A minibinder against a Mycoplasmopsis YigZ family protein

Our starting design is a 63-residue minibinder that lays its third strand alongside a strand of the target, a YigZ family protein from Mycoplasmopsis. Every structure and binding effect here, however plausible, is a prediction rather than a measurement.

Here is the target: MFFYEIDKSKFYGYKFKDISKEEIKTKIDFIKKEHKKATHICYACLIKKDLNIEGITSNDREPKGTSSNKIREVLLLKEKYNTLIVIVRYYGGIKLGVGNLSRTYKNMTLWTLED

And here is the starting binder: NPLRPAPPLEFREIPVDLMPGTTFSAVEGRTPSGRTFTFITNDPDLTLEDIEAEVREQARRFQ

Backbone model:
């Protein structure tokens, strides 16, 4: 778990390695139980099986292209397969704007992968 | 090579049941050799064209 705060928004990053597509629900249900009052729970994964690749994103009502798409972008660039990244956000009442939000999801993913 | 174009892809929408209570759209792109690249998303603001573009980018990168 990695924690970051900006403009009263709180972000928590979780990494689950060696995950199958079928295990995603169980991991997300666990995170939902730990974060019942979260504003957004966003995630992405690249599932690789042999030569076949499935990209999965869930943005949970964040603006188009800002949350789970940025998580997936980092996973693609780092070639991180079968690794589920979940970013939990508590909205603190100050809008970040699309640029700051996109950068935060990118950075949260990078920091969570390294943690 | 990051400048290499995506391989030819045949697209089809596929059913997916990833998370009960959440609707996902899923598009599979299949190469002539039978390799598949799939993008699965619950973003209601993405068009089919947007999803196909993501599949092409994934295929271009990892072909």
């Amino acid at each position: 778990m990695f924690f970051y705060e900006i403009d009263k928004s709180k972000f928590y990053g979780y990494k689950f390695k060696d995950i199958s597509k079928e295990e995603i629900k169980t991991k997300i249900d666990f995170i939902k139980k730990e974060h019942k009052k979260a504003t957004h729970i966003c995630y992405a994964c690249l599932i690789k099986k042999d030569l076949n690749i499935e990209g999965i994103t869930s943005n949970d009502r964040e603006p188009k292209g800002t949350s789970s798409n940025k998580i997936r972008e980092v996973l693609l660039l780092k070639e991180k397969y079968n690794t589920l990244i979940v970013i939990v956000r508590y909205y603190g009442g100050i809008k970040l704007g699309v640029g700051n939000l996109s950068r935060t999801y990118k950075n949260m993913t990078l920091w969570t992968l390294e943690d | 090579n990051p400048l290499r174009p995506a391989p030819p892809l045949e697209f089809r929408e596929i059913p997916v049941d990833l998370m009960p209570g959440t609707t996902f759209s899923a598009v599979e792109g299949r190469t002539p050799s039978g390799r598949t690249f799939t993008f699965i998303t619950n973003d209601p603001d993405l068009t089919l064209e947007d999803i196909e573009a993501e599949v092409r980018e994934q295929a271009r990168r990892f072909q």

Binder residues T36, T38 and I40 pair their backbones with target I53, G55 and T57. The binder loop that follows meets target S58, N59 and K64, and the binder helix lies over target R72, L76 and Y81. On the other flank, binder L18, M19 and P20 rest against the target helix carrying K21, I24, K25 and I28. Each round mutates the best binder so far, which we call the parent.

We begin with F37→L and R61→Y. In the parent, F37 touches target I53, and R61 leans on target L76. Following these mutations, the binder is predicted to bind about as tightly as the parent, which we keep. Leucine still covers I53, and tyrosine reaches target L77 as well as L76, so both seem able to serve these hydrophobic spots.

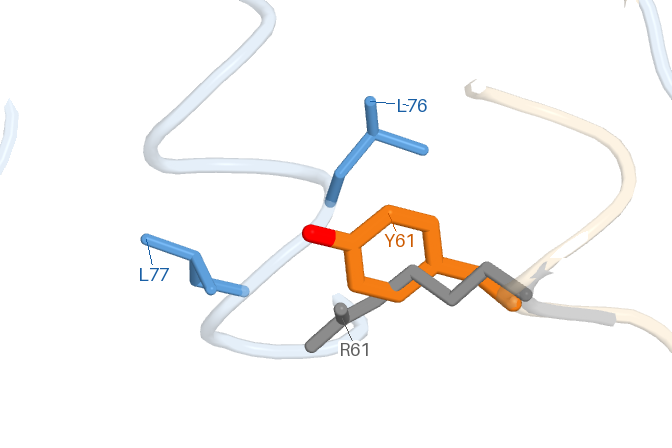
R61→Y beside target L76 and L77, with the old side chain gray, the new one orange and the target's residues blue. Dashes in these pictures mark polar contacts in a single prediction; some don't hold up in repeat predictions, and the text doesn't count them.

Next come D43→N, D45→Q, D50→H and R61→N. D43 hydrogen-bonds to target N59, D45 touches target K64, D50 forms a salt bridge with that lysine, and R61 meets target L76. Predicted binding goes down sharply, and no reliable complex emerges. Removing so much negative charge around K64 may be costly, though we cannot separate that from shortening residue 61.

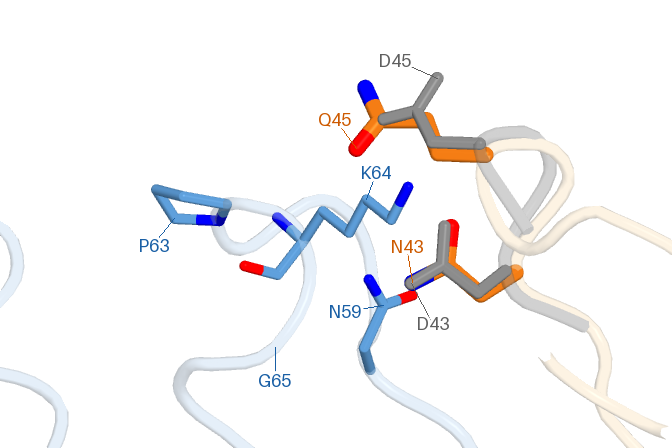
D43→N and D45→Q near target N59 and K64, with the variant laid onto the parent's pose.

Now take F24→V, D45→P, E54→M and R61→N. The old residues contact target S58, K64, R72 and L76 respectively, E54 through a salt bridge. This set greatly weakens predicted affinity. The binder's placement is too uncertain to read contacts from, so the cause stays open.

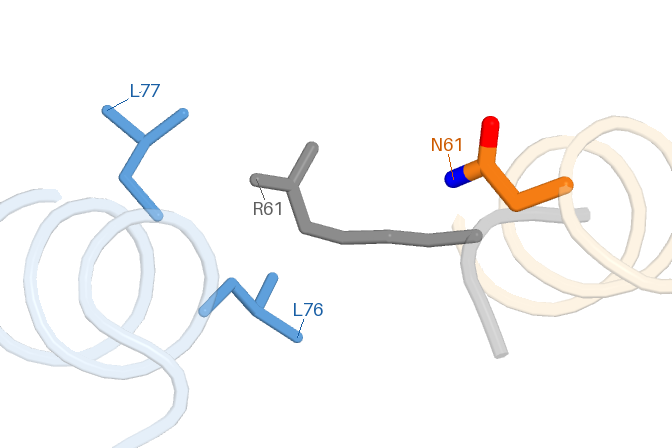
R61→N near target L76 and L77, with the variant laid onto the parent's pose.

The next round combines P20→W, T38→K, F39→L and D45→Q. P20 touches target K25, T38 pairs with the target strand, F39 covers target G55, T57 and R72, and D45 meets target K64. With these in place, the binder is expected to underperform the parent. Tryptophan shifts to target K21, I24 and I56, lysine keeps the pairing, and glutamine adds a hydrogen bond to the backbone of target E62. Leucine, however, reaches only G55, and binder M19 loses target I28. Thinner coverage of the strand and a disturbed loop may both contribute.

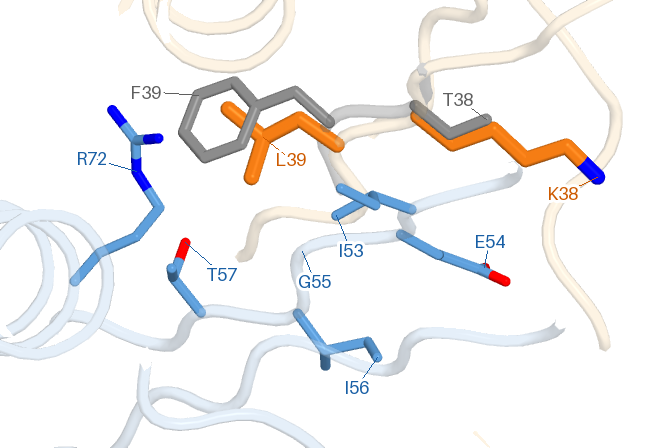
T38→K and F39→L along target I53 to T57, with R72 also drawn.

Consider L18→K, T36→V, F37→I and R61→L. L18 sits against target K21 and I24, T36 hydrogen-bonds to target N52 and I53, F37 touches I53, and R61 touches target L76. The model marks this variant as strongly affinity-lowering and cannot place it with confidence. Valine lacks threonine's hydroxyl, and a lysine near K21 could be repelled, but these are only candidate explanations.

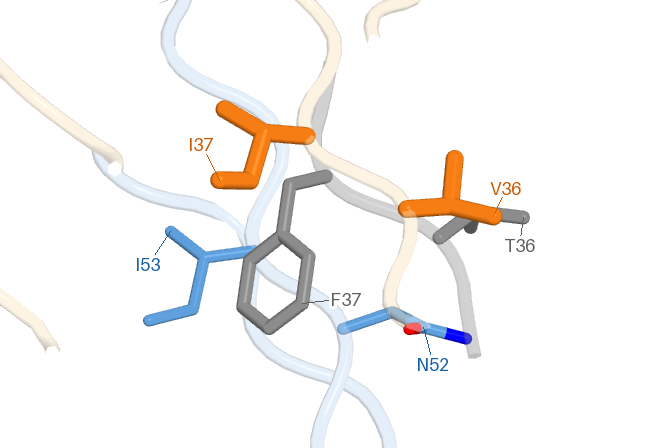
T36→V and F37→I beside target N52 and I53.

Now we pair F24→V, at a residue touching target S58, with R61→Y, over target L76. Following this pair, the binder is predicted to bind far less tightly. Tyrosine keeps L76, but valine makes no lasting contact, and binder M19 comes away from target K25 and I28. Since the tyrosine was tolerated earlier, suspicion falls on losing F24, whose ring may support the loop carrying M19.

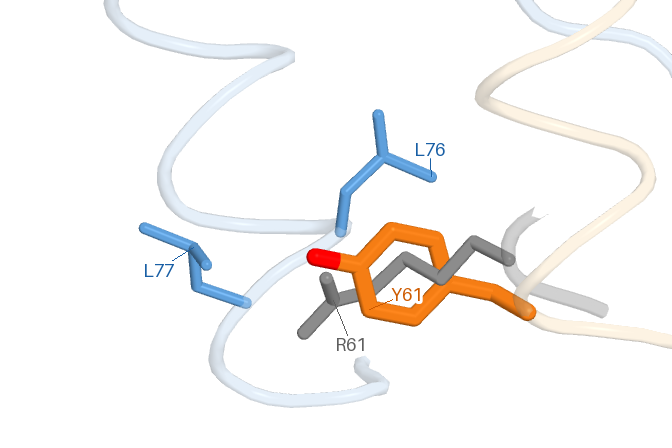
R61→Y beside target L76 and L77.

Then come P20→D, I40→E, N42→D and Q58→L. P20 touches target K25, and I40 lies on target I56. N42 hydrogen-bonds to target S58 and the N59 backbone, and Q58 to target R72 and the I53 backbone. Computed binding goes down steeply. D20 and E40 gain salt bridges to target K32 and K21, and D42 keeps its hydrogen bonds. But E40 also sits near the like charge of target E54, and L58 only grazes the surface. The new salt bridges apparently cannot pay for those drawbacks.

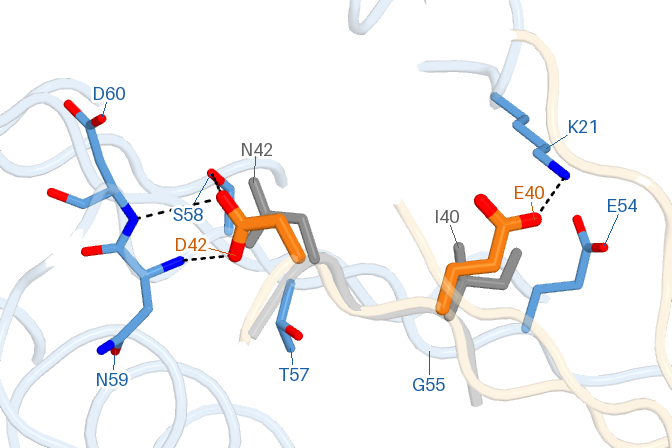
I40→E and N42→D among target K21, E54, T57, S58 and N59.

Our next pair is R61→Y and F62→N. R61 touches target L76, while F62 lies among target I53, L76 and Y81. The pair improves predicted affinity, and this variant becomes the parent. Tyrosine spans target L76 and L77, while asparagine stays against I53 and hydrogen-bonds to Y81. Perhaps the ring covers the leucines while the amide supplies a polar partner for Y81, but F62→N is never tested alone.

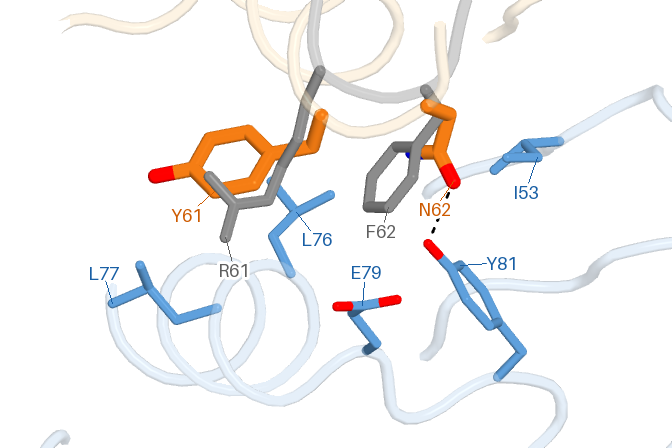
F62→N and R61→Y among target I53, L76, L77 and Y81.

On this parent we try N42→F and E57→A. N42 hydrogen-bonds to target S58 and N59, and E57 just brushes target L76. With these in place, the binder is expected to fall far short of the parent, and its position becomes uncertain. A phenyl ring cannot make asparagine's side-chain hydrogen bonds, which makes position 42 the likelier cause.

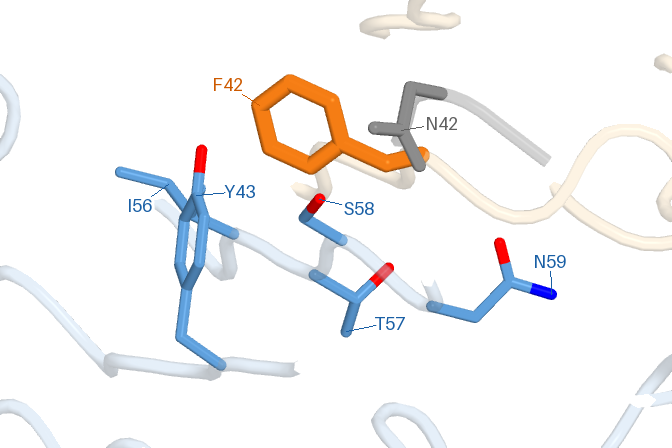
N42→F near target T57, S58 and N59, with the variant laid onto the parent's pose.

Next are E54→Q and Y61→W. Binder E54 forms a salt bridge with target R72, and Y61 covers target L76 and L77. This variant is predicted to preserve affinity, so the parent stays. Glutamine hydrogen-bonds to R72, binder E57 takes over the salt bridge, and tryptophan covers the same leucines. It seems the charge facing R72 can come from either helix position.

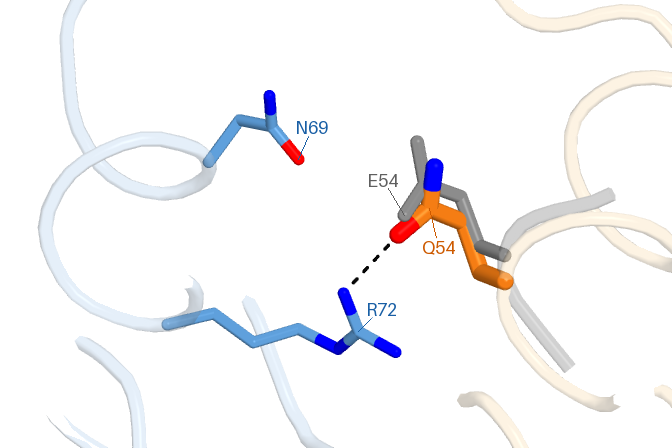
E54→Q beside target N69 and R72.

Now take I40→D and N62→S. I40 pairs with the target strand and rests on target I56, while N62 touches target I53 and hydrogen-bonds to Y81. Following these mutations, the binder is expected to bind much less tightly, with no trustworthy pose. Aspartate is a poor strand former and would bring negative charge near target E54, echoing the earlier glutamate, although serine may also cost something.

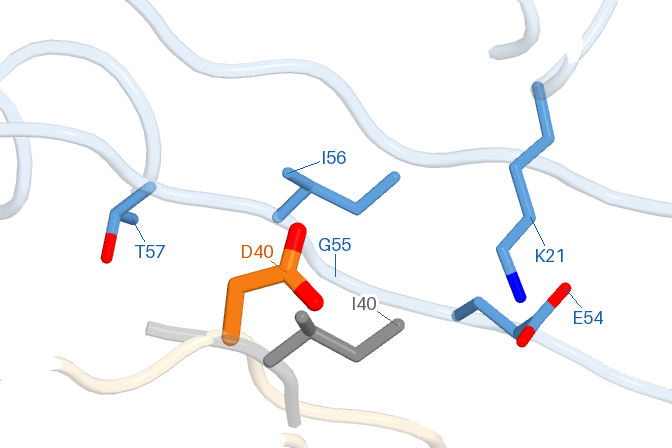
I40→D near target K21, E54 and I56, with the variant laid onto the parent's pose.

We turn to N42→A and D45→K, at residues contacting target S58 and N59, and target K64, respectively. Predicted binding goes down a long way. The binder adopts a different pose, with the A42 backbone bonded to target L51 and K45 finding no stable partner. Losing a polar anchor while adding positive charge near K64 plausibly unseats this loop.

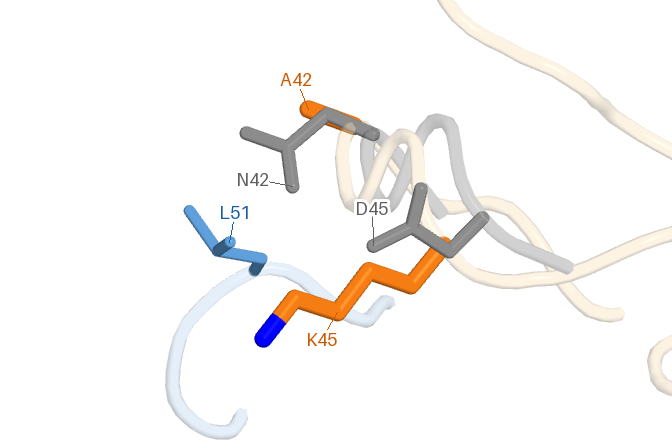
N42→A and D45→K with target L51, the old binder laid onto the new pose.

Another round brings S33→A, N42→D, Q58→M and Y61→R. S33 has no regular partner, N42 bonds to target S58 and N59, Q58 bonds to target I53 and R72, and Y61 covers target L76 and L77. Together they leave predicted affinity about as it is, and we keep the parent. Alanine stays off the target, aspartate preserves the loop's hydrogen bonds, methionine lies along target I53 to G55, and arginine reaches only L76. Small gains and losses may be cancelling.

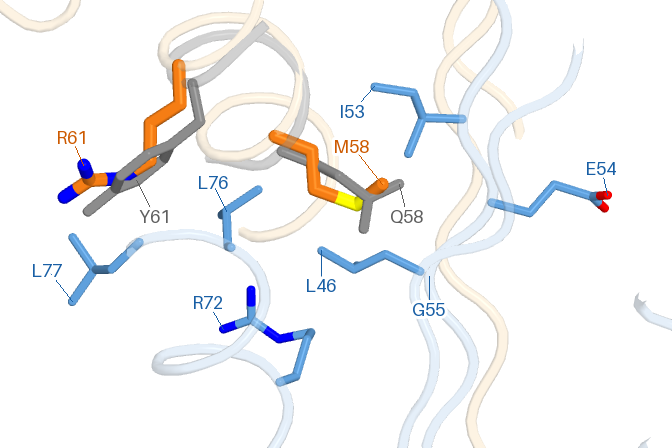
Q58→M and Y61→R among target I53, E54, G55, R72, L76 and L77.

Consider P20→S, F37→M, N42→Y and E54→L. P20 touches target K25, F37 touches target I53, N42 bonds to target S58 and N59, and binder E54 pairs with target R72. With these in place, the binder is modelled to trail the parent by a wide margin. Serine and methionine make only glancing contact, and tyrosine bonds through its backbone alone. Binder E57 picks up R72 but also approaches the like charge of target E73. The losses probably add up.

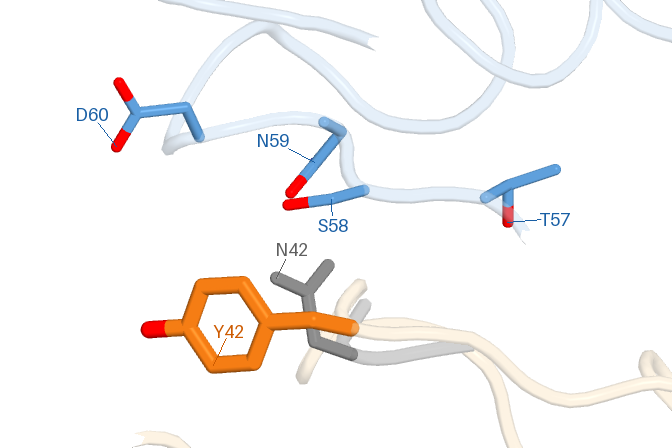
N42→Y beside target T57, S58, N59 and D60.

Then we have N42→L, again at the residue bonded to target S58 and N59, and L46→Q, at one touching target K64. This variant is computed to be affinity-lowering. Leucine touches S58 without hydrogen-bonding to it, and glutamine leaves K64 to bond with target N69. Binder D43 gains hydrogen bonds to target N59 and S68, apparently too little to compensate.

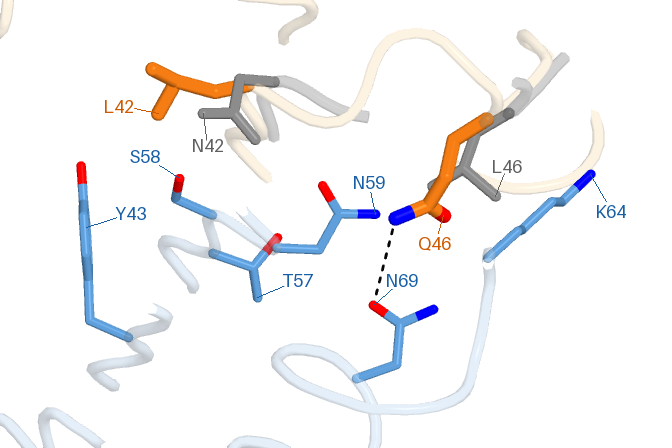
N42→L and L46→Q among target T57, S58, N59, K64 and N69.

Now come N42→D, D50→E, E54→F and Q58→I. N42 bonds to target S58 and N59, D50 and binder E54 form salt bridges with target K64 and R72, and Q58 bonds to target I53 and R72. Following these mutations, the binder is predicted to bind more tightly, and it becomes the parent. D42 and E50 keep their predecessors' partners, phenylalanine lies against target N69 and R72, and isoleucine against I53. Binder E57 now pairs with R72 and touches target L76. Adding nonpolar contact while keeping the charges paired may explain the gain, though no mutation is isolated.

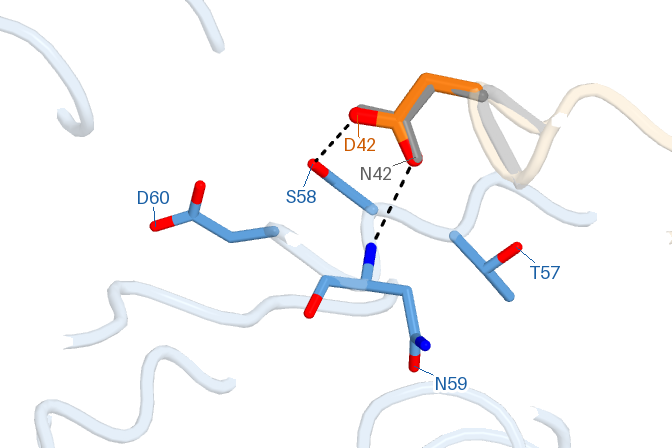
N42→D beside target T57, S58, N59 and D60.

From there we try F39→H, I40→V, D42→K and E57→K. F39 covers target G55, T57 and R72, I40 touches target E54 and I56, D42 bonds to target S58 and N59, and E57 pairs with R72. Predicted binding goes down, so the parent stays. Histidine adds hydrogen bonds and valine keeps isoleucine's contacts, but K42 loses the bond to S58 and K57 loses the salt bridge. The two charge reversals are the likeliest cause.

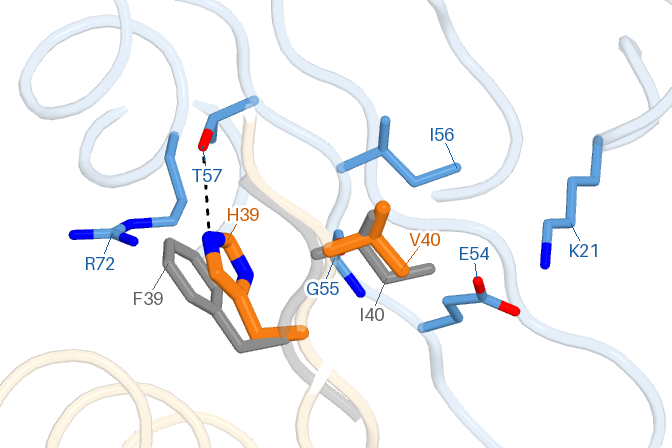
I40→V and F39→H along target E54 to T57, with K21 and R72 also drawn.

The best design overall therefore carries N42→D, D50→E, E54→F, Q58→I, R61→Y and F62→N. It has a confidently modelled interface and is predicted to bind far better than the start.

Its sequence is: NPLRPAPPLEFREIPVDLMPGTTFSAVEGRTPSGRTFTFITDDPDLTLEEIEAFVREIARYNQ

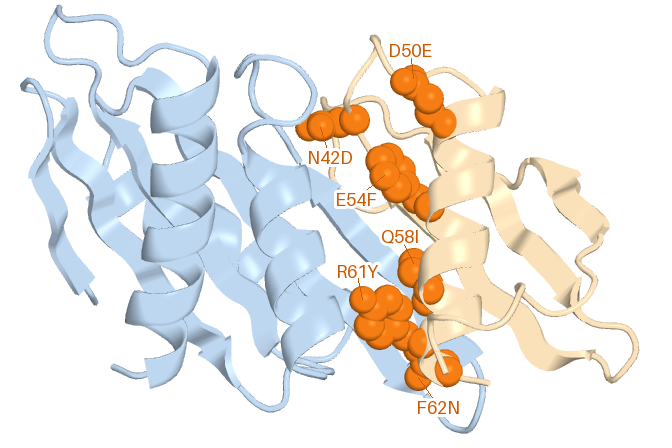
The whole final complex, with the target pale blue, the binder pale orange and side chains that differ from the start as orange spheres.

So what does this target want? The predictions favor a binder strand paired through positions 36, 38 and 40 with target I53 to T57, with a ring at 39 and a hydrophobic residue at 40. At 42 they favor asparagine or aspartate, bonded to target S58 and N59. On the binder helix, they favor acids at 50 and 57 facing target K64 and R72, phenylalanine at 54, isoleucine at 58, an aromatic at 61 over target L76, and asparagine at 62 beside target Y81. They also favor keeping binder L18, M19 and P20 against the target helix, with F24 retained.

They disfavor an acid at 40, a nonpolar, aromatic or basic residue at 42, and lysine at 45 or 57. Since every round changes several residues, these preferences are inferred from combinations.